# Designing a minibinder against RidA

The target is the bacterial enamine deaminase RidA.

Target sequence: MKAIYLPDQPRPKGHYAPAMVHNNTVYVSGQLPVDKQGAIQLGTLEEQTELCLRNMEAVLKASGSDLQHVLKTTIYISDITYWPSVNEVYARIMGDHRPARAIVPAGPLHYGCLVEIECIAALSGN

Starting binder sequence: MSFREKILKELRKLFRDFLKKHPSKSMKLVQRNLERKFLTNPSISEEEMLDEYEQVKKYFEKQ

Predicted complex (target, then binder):
Amino acid sequence: MKAIYLPDQPRPKGHYAPAMVHNNTVYVSGQLPVDKQGAIQLGTLEEQTELCLRNMEAVLKASGSDLQHVLKTTIYISDITYWPSVNEVYARIMGDHRPARAIVPAGPLHYGCLVEIECIAALSGN
Amino acid sequence: MSFREKILKELRKLFRDFLKKHPSKSMKLVQRNLERKFLTNPSISEEEMLDEYEQVKKYFEKQ
Repeated sequence: MKAIYLPDQPRPKGHYAPAMVHNNTVYVSGQLPVDKQGAIQLGTLEEQTELCLRNMEAVLKASGSDLQHVLKTTIYISDITYWPSVNEVYARIMGDHRPARAIVPAGPLHYGCLVEIECIAALSGN
Repeated sequence: MSFREKILKELRKLFRDFLKKHPSKSMKLVQRNLERKFLTNPSISEEEMLDEYEQVKKYFEKQ
């Protein structure tokens, strides 16, 4: 099994890797709306959702995968009322690809973030 | 005043000062999320509350 780190970003300070790869499967840690330096970006709900998905996409690409090979997405929102806006942004970015999905009201997230997204994906070229 | 009360007071001031400088922006959801976490999670440590405050402060300083 192999841990995946992004070469142009600092390593996480917490006890986790950005992703793990095993048996042609990528396990992506929860992505917060951070910039490339790891700084929290507290934009609108829609901006935070898109940034989480773009951060997830970057980790997938570094792992040998991409958004089109996502098998399962889990989206954590700090309040159930965010569901419609988060769903709309997610659908726009994922396009025609419809992986298994859950959107889960999780209570307050770190640093005032409104959304966090994790996924499981297949390696591309399978 | 407890540490929790002090940090909440500082957090509210941080958001108030930011919105004075950026009156067209909305931080309502972010602020509610943070205050709810500090008020309703009895297990949150002083170190974690301070870290959360500092990350928001850093974000605002860059705006």

All structures and binding effects described here are computed predictions, not laboratory measurements.

## 1. Positions 30 and 52

Problem: How does the starting binder fare with leucine in place of Val30 and alanine in place of Glu52?

Solution: The candidate scores far below the start, which remains the current lead. Val30 sits against target Leu42, Gly112 and Leu114, while Glu52 hydrogen-bonds to target His110 and the Tyr111 backbone. Leucine may crowd its site, and alanine cannot make those bonds, but no reliable complex emerges to distinguish these explanations.

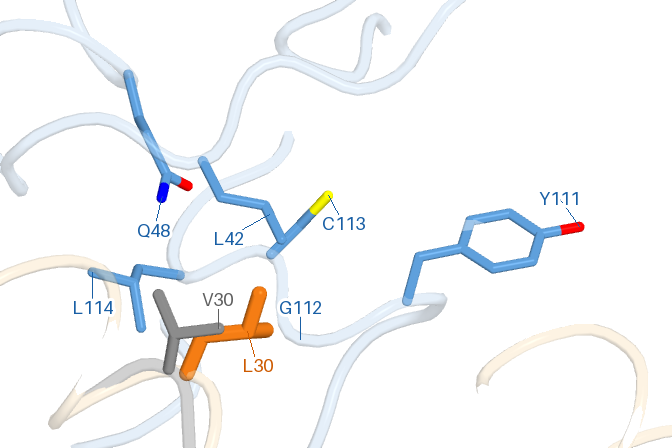
Leucine (orange) in place of Val30 (gray), overlaid on the starting pose, with target residues including Leu42, Gly112 and Leu114 in blue. Each close-up shows one of several predicted models, with close polar atoms joined by dashes; the text counts only contacts that most of the models share.

## 2. Positions 52 and 56

Problem: What follows from histidine in place of Glu52 and isoleucine in place of Val56?

Solution: The pair is predicted to be tolerated, without gain, and is not kept. Histidine loses target His110 but preserves the bond to the Tyr111 backbone, and isoleucine touches target Leu42 as valine does. This similar chemistry may explain the similar result.

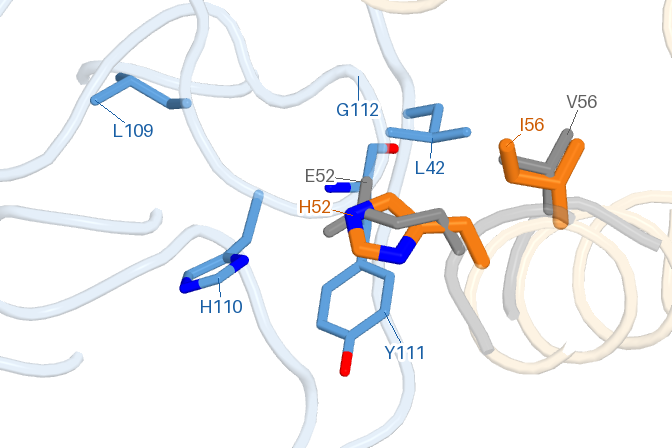
Histidine at 52 and isoleucine at 56, with target Leu42, His110 and Tyr111.

## 3. Positions 29, 30 and 52

Problem: What about glutamate in place of Leu29, isoleucine in place of Val30 and threonine in place of Glu52?

Solution: This candidate scores level with the current lead, which stays. Glutamate trades hydrophobic contact with target Tyr82 and Leu114 for a hydrogen bond to Tyr82, and isoleucine keeps valine's partners. Threonine only rests against target Tyr111, but binder Glu48 picks up the bond to target His110. Gains and losses plausibly cancel.

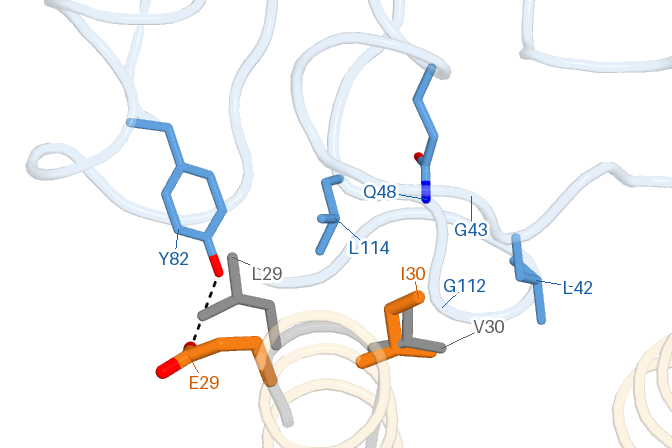
Glutamate at 29 and isoleucine at 30, with target Leu42, Tyr82 and Leu114.

## 4. Position 60

Problem: Does leucine in place of Phe60, in the binder's third helix, make a difference?

Solution: The modelled interface improves, and this candidate becomes the current lead. Neither side chain steadily touches RidA. Elsewhere, binder Ser26 gains contact with target Thr44 and a hydrogen bond to the Leu45 backbone, while binder Met27 reaches target Leu42. The smaller residue may let the helices settle differently against the target.

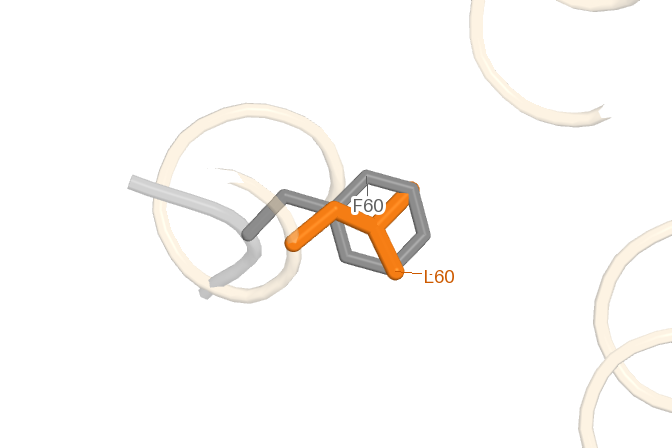
Leucine in place of Phe60, with no target residue close enough to draw.

## 5. Positions 30, 33 and 36

Problem: How does the second helix respond to alanine in place of Val30 and aspartate in place of both Asn33 and Arg36?

Solution: The combination is predicted to be severely damaging and is dropped, with no dependable binding mode. Asn33 hydrogen-bonds to target Ser78 and the Cys113 backbone, and aspartate lacks its donor group. The new negative charges may also repel target Asp79, while alanine probably underfills valine's site.

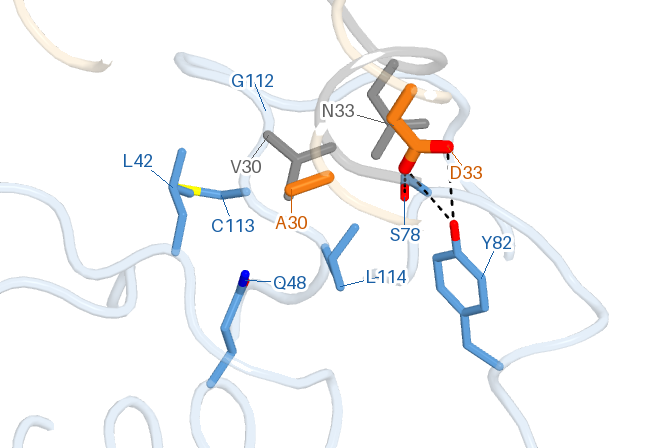
Alanine at 30 and aspartate at 33, with target Leu42, Ser78 and Cys113.

## 6. Positions 27 and 56

Problem: What happens with leucine in place of Met27 and isoleucine in place of Val56?

Solution: The candidate scores far below the current lead and is discarded; its placement on RidA is uncertain. Both original residues touch target Leu42, and Val56 also meets target Tyr111. The contacts do not explain so large a loss from such conservative mutations, especially as candidate 2 accommodates Ile56.

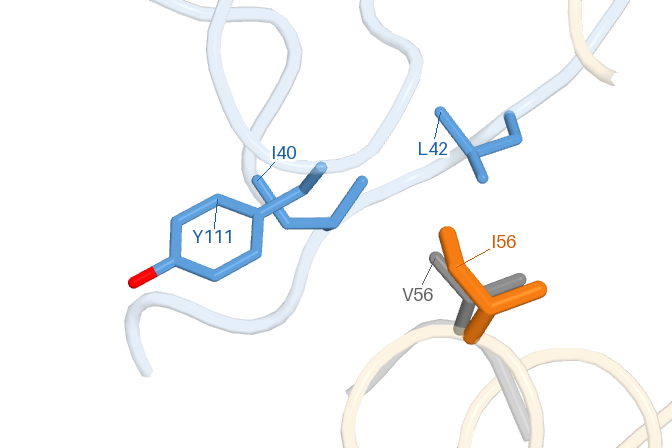
Isoleucine in place of Val56, with target Ile40, Leu42 and Tyr111.

## 7. Positions 29 and 52

Problem: What is the effect of isoleucine in place of Leu29 and proline in place of Glu52?

Solution: The modelled interface deteriorates sharply, so neither is kept. Isoleucine retains target Tyr82 and Leu114, but proline gives up the hydrogen bonds to target His110 and Tyr111. Binder Ser26 and Lys37 lose their bonds too. Proline lacks a backbone amide hydrogen and may distort the third helix.

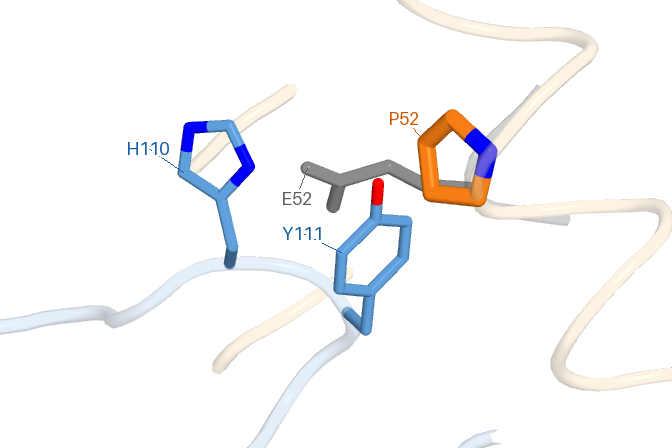
Proline in place of Glu52, with target His110 and Tyr111.

## 8. Positions 52 and 56

Problem: How do isoleucine in place of Glu52 and tyrosine in place of Val56 fare?

Solution: Together they are predicted to be highly damaging, and the current lead stands. No trustworthy complex is obtained. Isoleucine cannot replace glutamate's hydrogen bonds, and tyrosine may be too large for valine's place against target Leu42 and Tyr111.

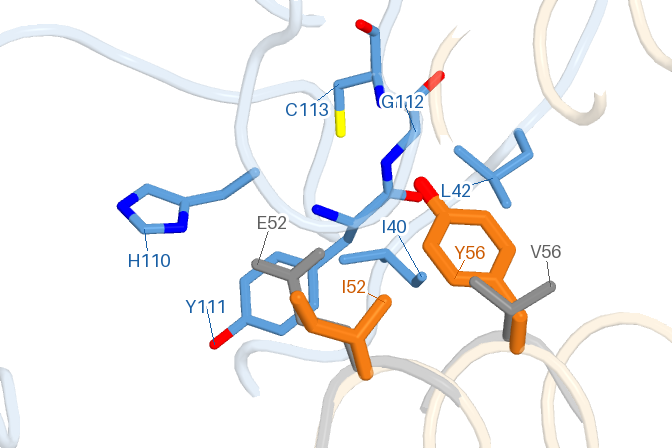
Isoleucine at 52 and tyrosine at 56, overlaid on the earlier pose, with target Leu42, His110 and Tyr111.

## 9. Positions 18 and 27

Problem: What comes of histidine in place of Phe18 and leucine in place of Met27?

Solution: This candidate scores above the current lead and replaces it. Position 18, in the first helix, has no lasting target contact either way, and Leu27 only grazes target Leu42. Binder Asn33 gains a hydrogen bond to the target's Gly112 backbone, suggesting an indirect benefit. Leu27 also appears in candidate 6, so the accompanying mutation seems to matter.

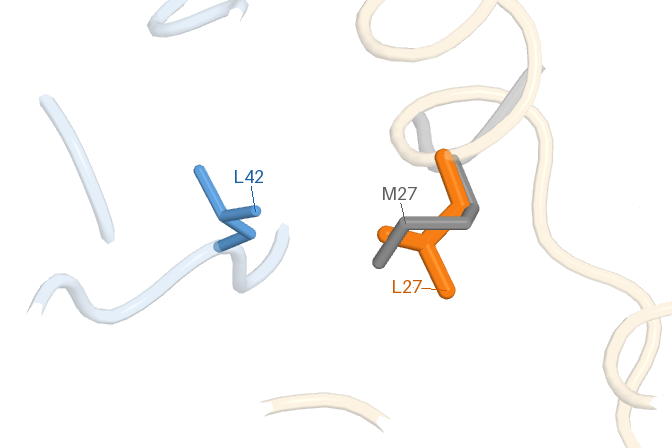
Leucine in place of Met27, with target Leu42.

## 10. Positions 36, 52 and 60

Problem: What results from isoleucine in place of Arg36, asparagine in place of Glu52 and isoleucine in place of Leu60?

Solution: The trio is predicted to be advantageous and is carried forward. Ile36 offers a compact hydrophobic partner for target Pro108, which arginine also touches. Asn52 releases target His110 but keeps the packing and backbone bond with Tyr111, while Ile60 stays off the interface. Binder Leu27 now rests on target Leu42, and binder Ser26 shifts its bond from the target's Leu45 backbone to Gly43. No single mutation can take the credit.

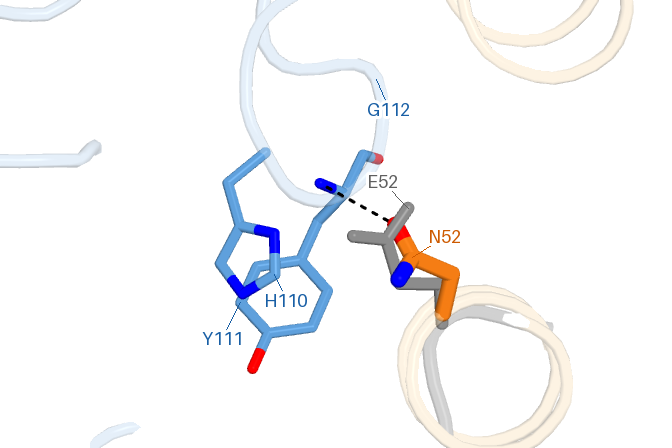
Asparagine in place of Glu52, with target His110, Tyr111 and Gly112.

## 11. Positions 37 and 56

Problem: What about alanine in place of Lys37 and tyrosine in place of Val56?

Solution: The candidate scores far below the current lead and is set aside, lacking a credible docked arrangement. Alanine cannot make lysine's hydrogen bond to target His110. Tyrosine is shared with candidate 8, which suggests crowding near target Leu42, although neither candidate isolates it.

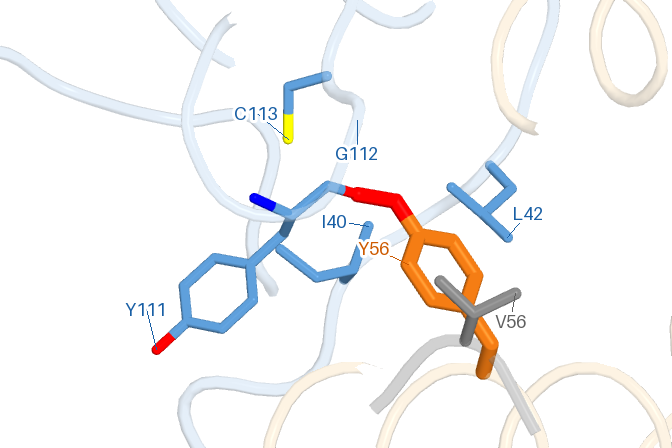
Tyrosine in place of Val56, with target Ile40, Leu42 and Tyr111.

## 12. Positions 52 and 55

Problem: How does the third helix take methionine in place of Asn52 and tryptophan in place of Gln55?

Solution: The modelled interface deteriorates so much that the binder has no clear placement, and both mutations are dropped. Asn52 hydrogen-bonds to the target's Tyr111 backbone, and Gln55 lies against target Ile40 and Tyr111. Losing the polar bond, adding a bulky ring, or both could be responsible.

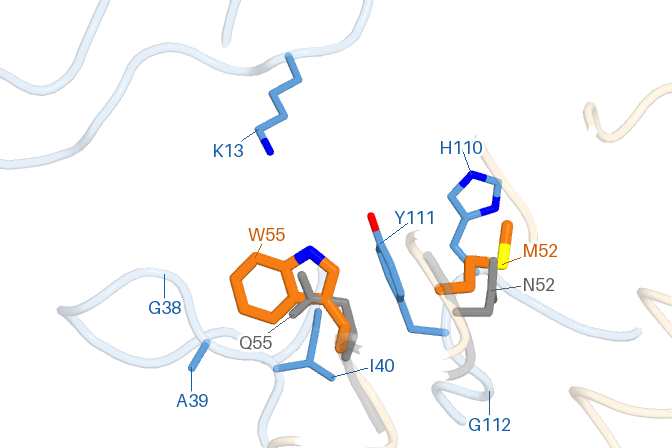
Methionine at 52 and tryptophan at 55, with target Ile40, His110 and Tyr111.

## 13. Position 39

Problem: Does glutamate in place of Leu39 change anything?

Solution: It is predicted to be tolerated, but brings no gain and is not adopted. Neither residue makes sustained target contact from this spot on the second helix, which probably explains why the added charge matters little.

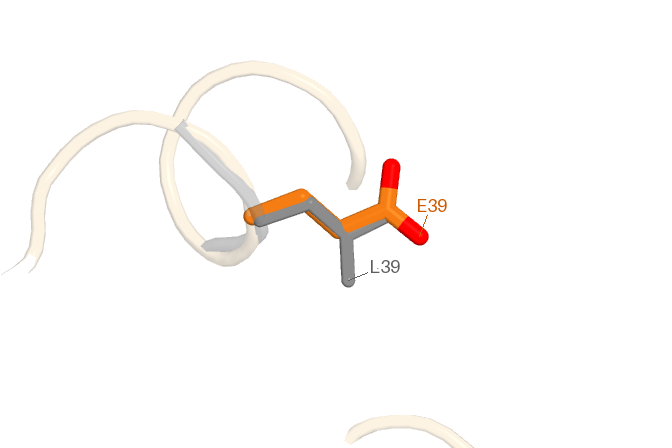
Glutamate in place of Leu39, with no target residue within drawing range.

## 14. Position 59

Problem: What does aspartate in place of Tyr59 do?

Solution: This mutation alone is predicted to be severely damaging and is rejected, leaving no convincing complex. Tyrosine lies against target Gln41 and Leu42 and hydrogen-bonds to the Leu42 backbone. Short, charged aspartate presumably cannot cover that surface and is a poor neighbour for leucine.

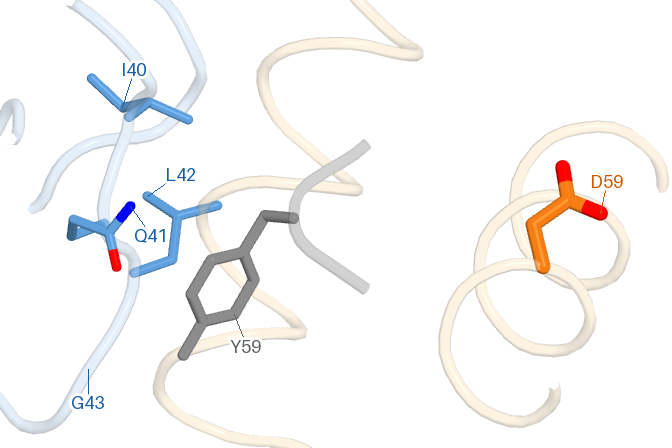
Aspartate in place of Tyr59, overlaid on the earlier pose, with target Gln41 and Leu42.

## 15. Position 37

Problem: How does threonine in place of Lys37 compare?

Solution: It scores about even with the current lead, which is retained. The hydrogen bond to target His110 disappears, and threonine merely brushes target Pro108. That bond appears dispensable, which casts more suspicion on the tyrosine in candidate 11.

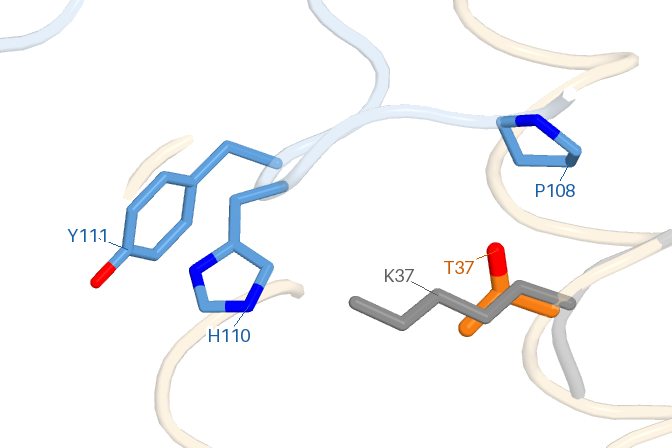
Threonine in place of Lys37, with target Pro108, His110 and Tyr111.

## 16. Positions 30, 32 and 59

Problem: What happens with threonine in place of Val30, tyrosine in place of Arg32 and serine in place of Tyr59?

Solution: The candidate scores far below the current lead and is abandoned, with no well-defined binding mode. Threonine brings a hydroxyl between target Leu42 and Leu114, tyrosine cannot form arginine's salt bridge with target Asp79, and serine removes the ring at 59. Candidate 14 suggests that the last change might suffice.

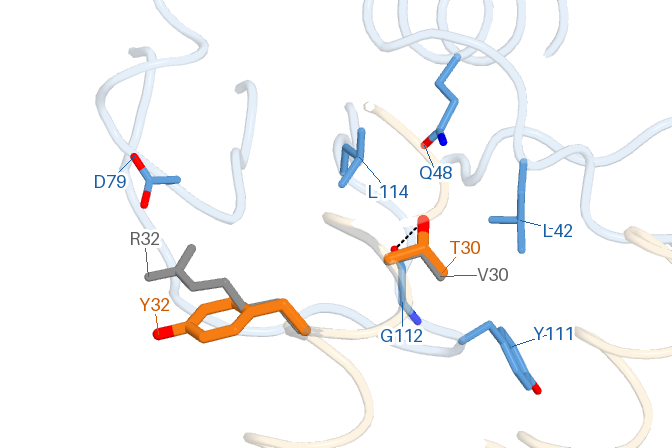
Threonine at 30 and tyrosine at 32, with target Leu42, Asp79 and Leu114.

## 17. Position 43

Problem: What is the effect of aspartate in place of Ser43, in a binder loop?

Solution: The modelled interface holds steady overall, and the mutation is not kept. Neither residue consistently touches RidA. Binder Tyr59 loses its bond to the target's Leu42 backbone, hinting that its packing matters more than its hydrogen bond.

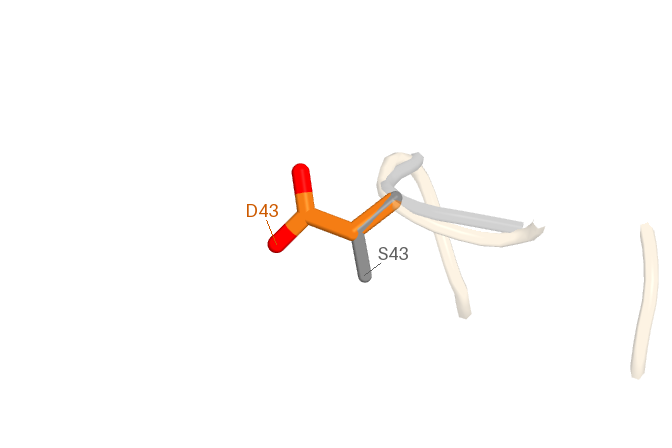
Aspartate in place of Ser43, with no target residue near enough to show.

## 18. Positions 27, 51 and 59

Problem: What follows from phenylalanine in place of Leu27, lysine in place of Asp51 and glutamate in place of Tyr59?

Solution: The set is predicted to be highly damaging and is not retained; the binder cannot be reliably positioned. Phenylalanine adds bulk by target Leu42, lysine reverses the charge of a hydrogen-bond partner of target Tyr111, and glutamate removes the ring that covers target Gln41 and Leu42. Any could contribute.

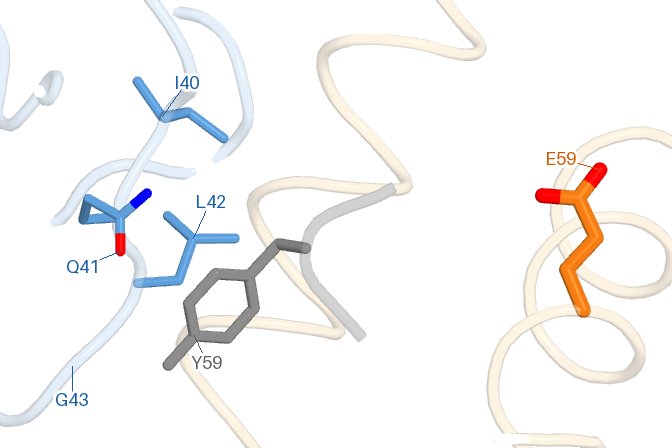
Glutamate in place of Tyr59, overlaid on the earlier pose, with target Gln41 and Leu42.

## The final design and what RidA wants

Candidate 10 is the best overall and scores far above the start. It carries histidine in place of Phe18, leucine in place of Met27, isoleucine in place of Arg36, asparagine in place of Glu52 and isoleucine in place of Phe60.

Final binder sequence: MSFREKILKELRKLFRDHLKKHPSKSLKLVQRNLEIKFLTNPSISEEEMLDNYEQVKKYIEKQ

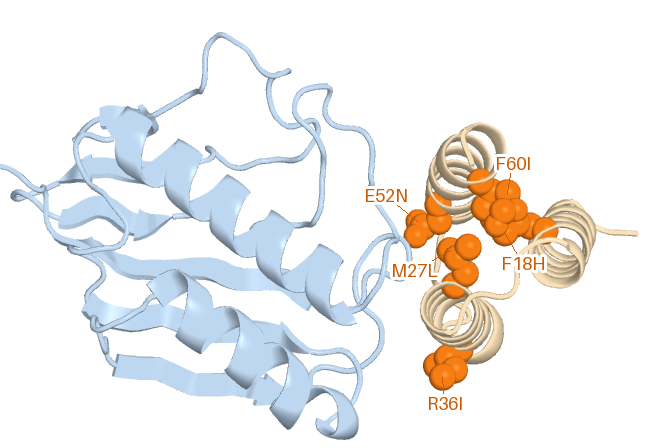
The final complex, with RidA pale blue, the binder pale orange and side chains that differ from the start as orange spheres.

The predictions favor a binder whose second and third helices surround target Leu42 with hydrophobic surface: compact branched residues at 30 and 56, leucine or methionine at 27, and tyrosine at 59, the position with the clearest individual evidence. Binder Leu29, Leu34 and Ile36 extend this surface toward target Tyr82, Tyr111 and Pro108, respectively.

Along the target loop from His110 to Cys113, the predictions favor polar partners: binder Asn33, Asp51, Gln55 and a hydrogen-bonding side chain such as asparagine at 52. A bond to target His110 appears optional. Positions outside the interface also deserve attention, since an aliphatic residue at binder position 60 is favored over phenylalanine.

The predictions argue most directly against a short polar or acidic residue at binder position 59. With less certainty, because these mutations come in combinations, they also discourage large rings at 55 or 56, proline or nonpolar residues at 52, aspartate at 33 and 36, and leucine, alanine or threonine at 30.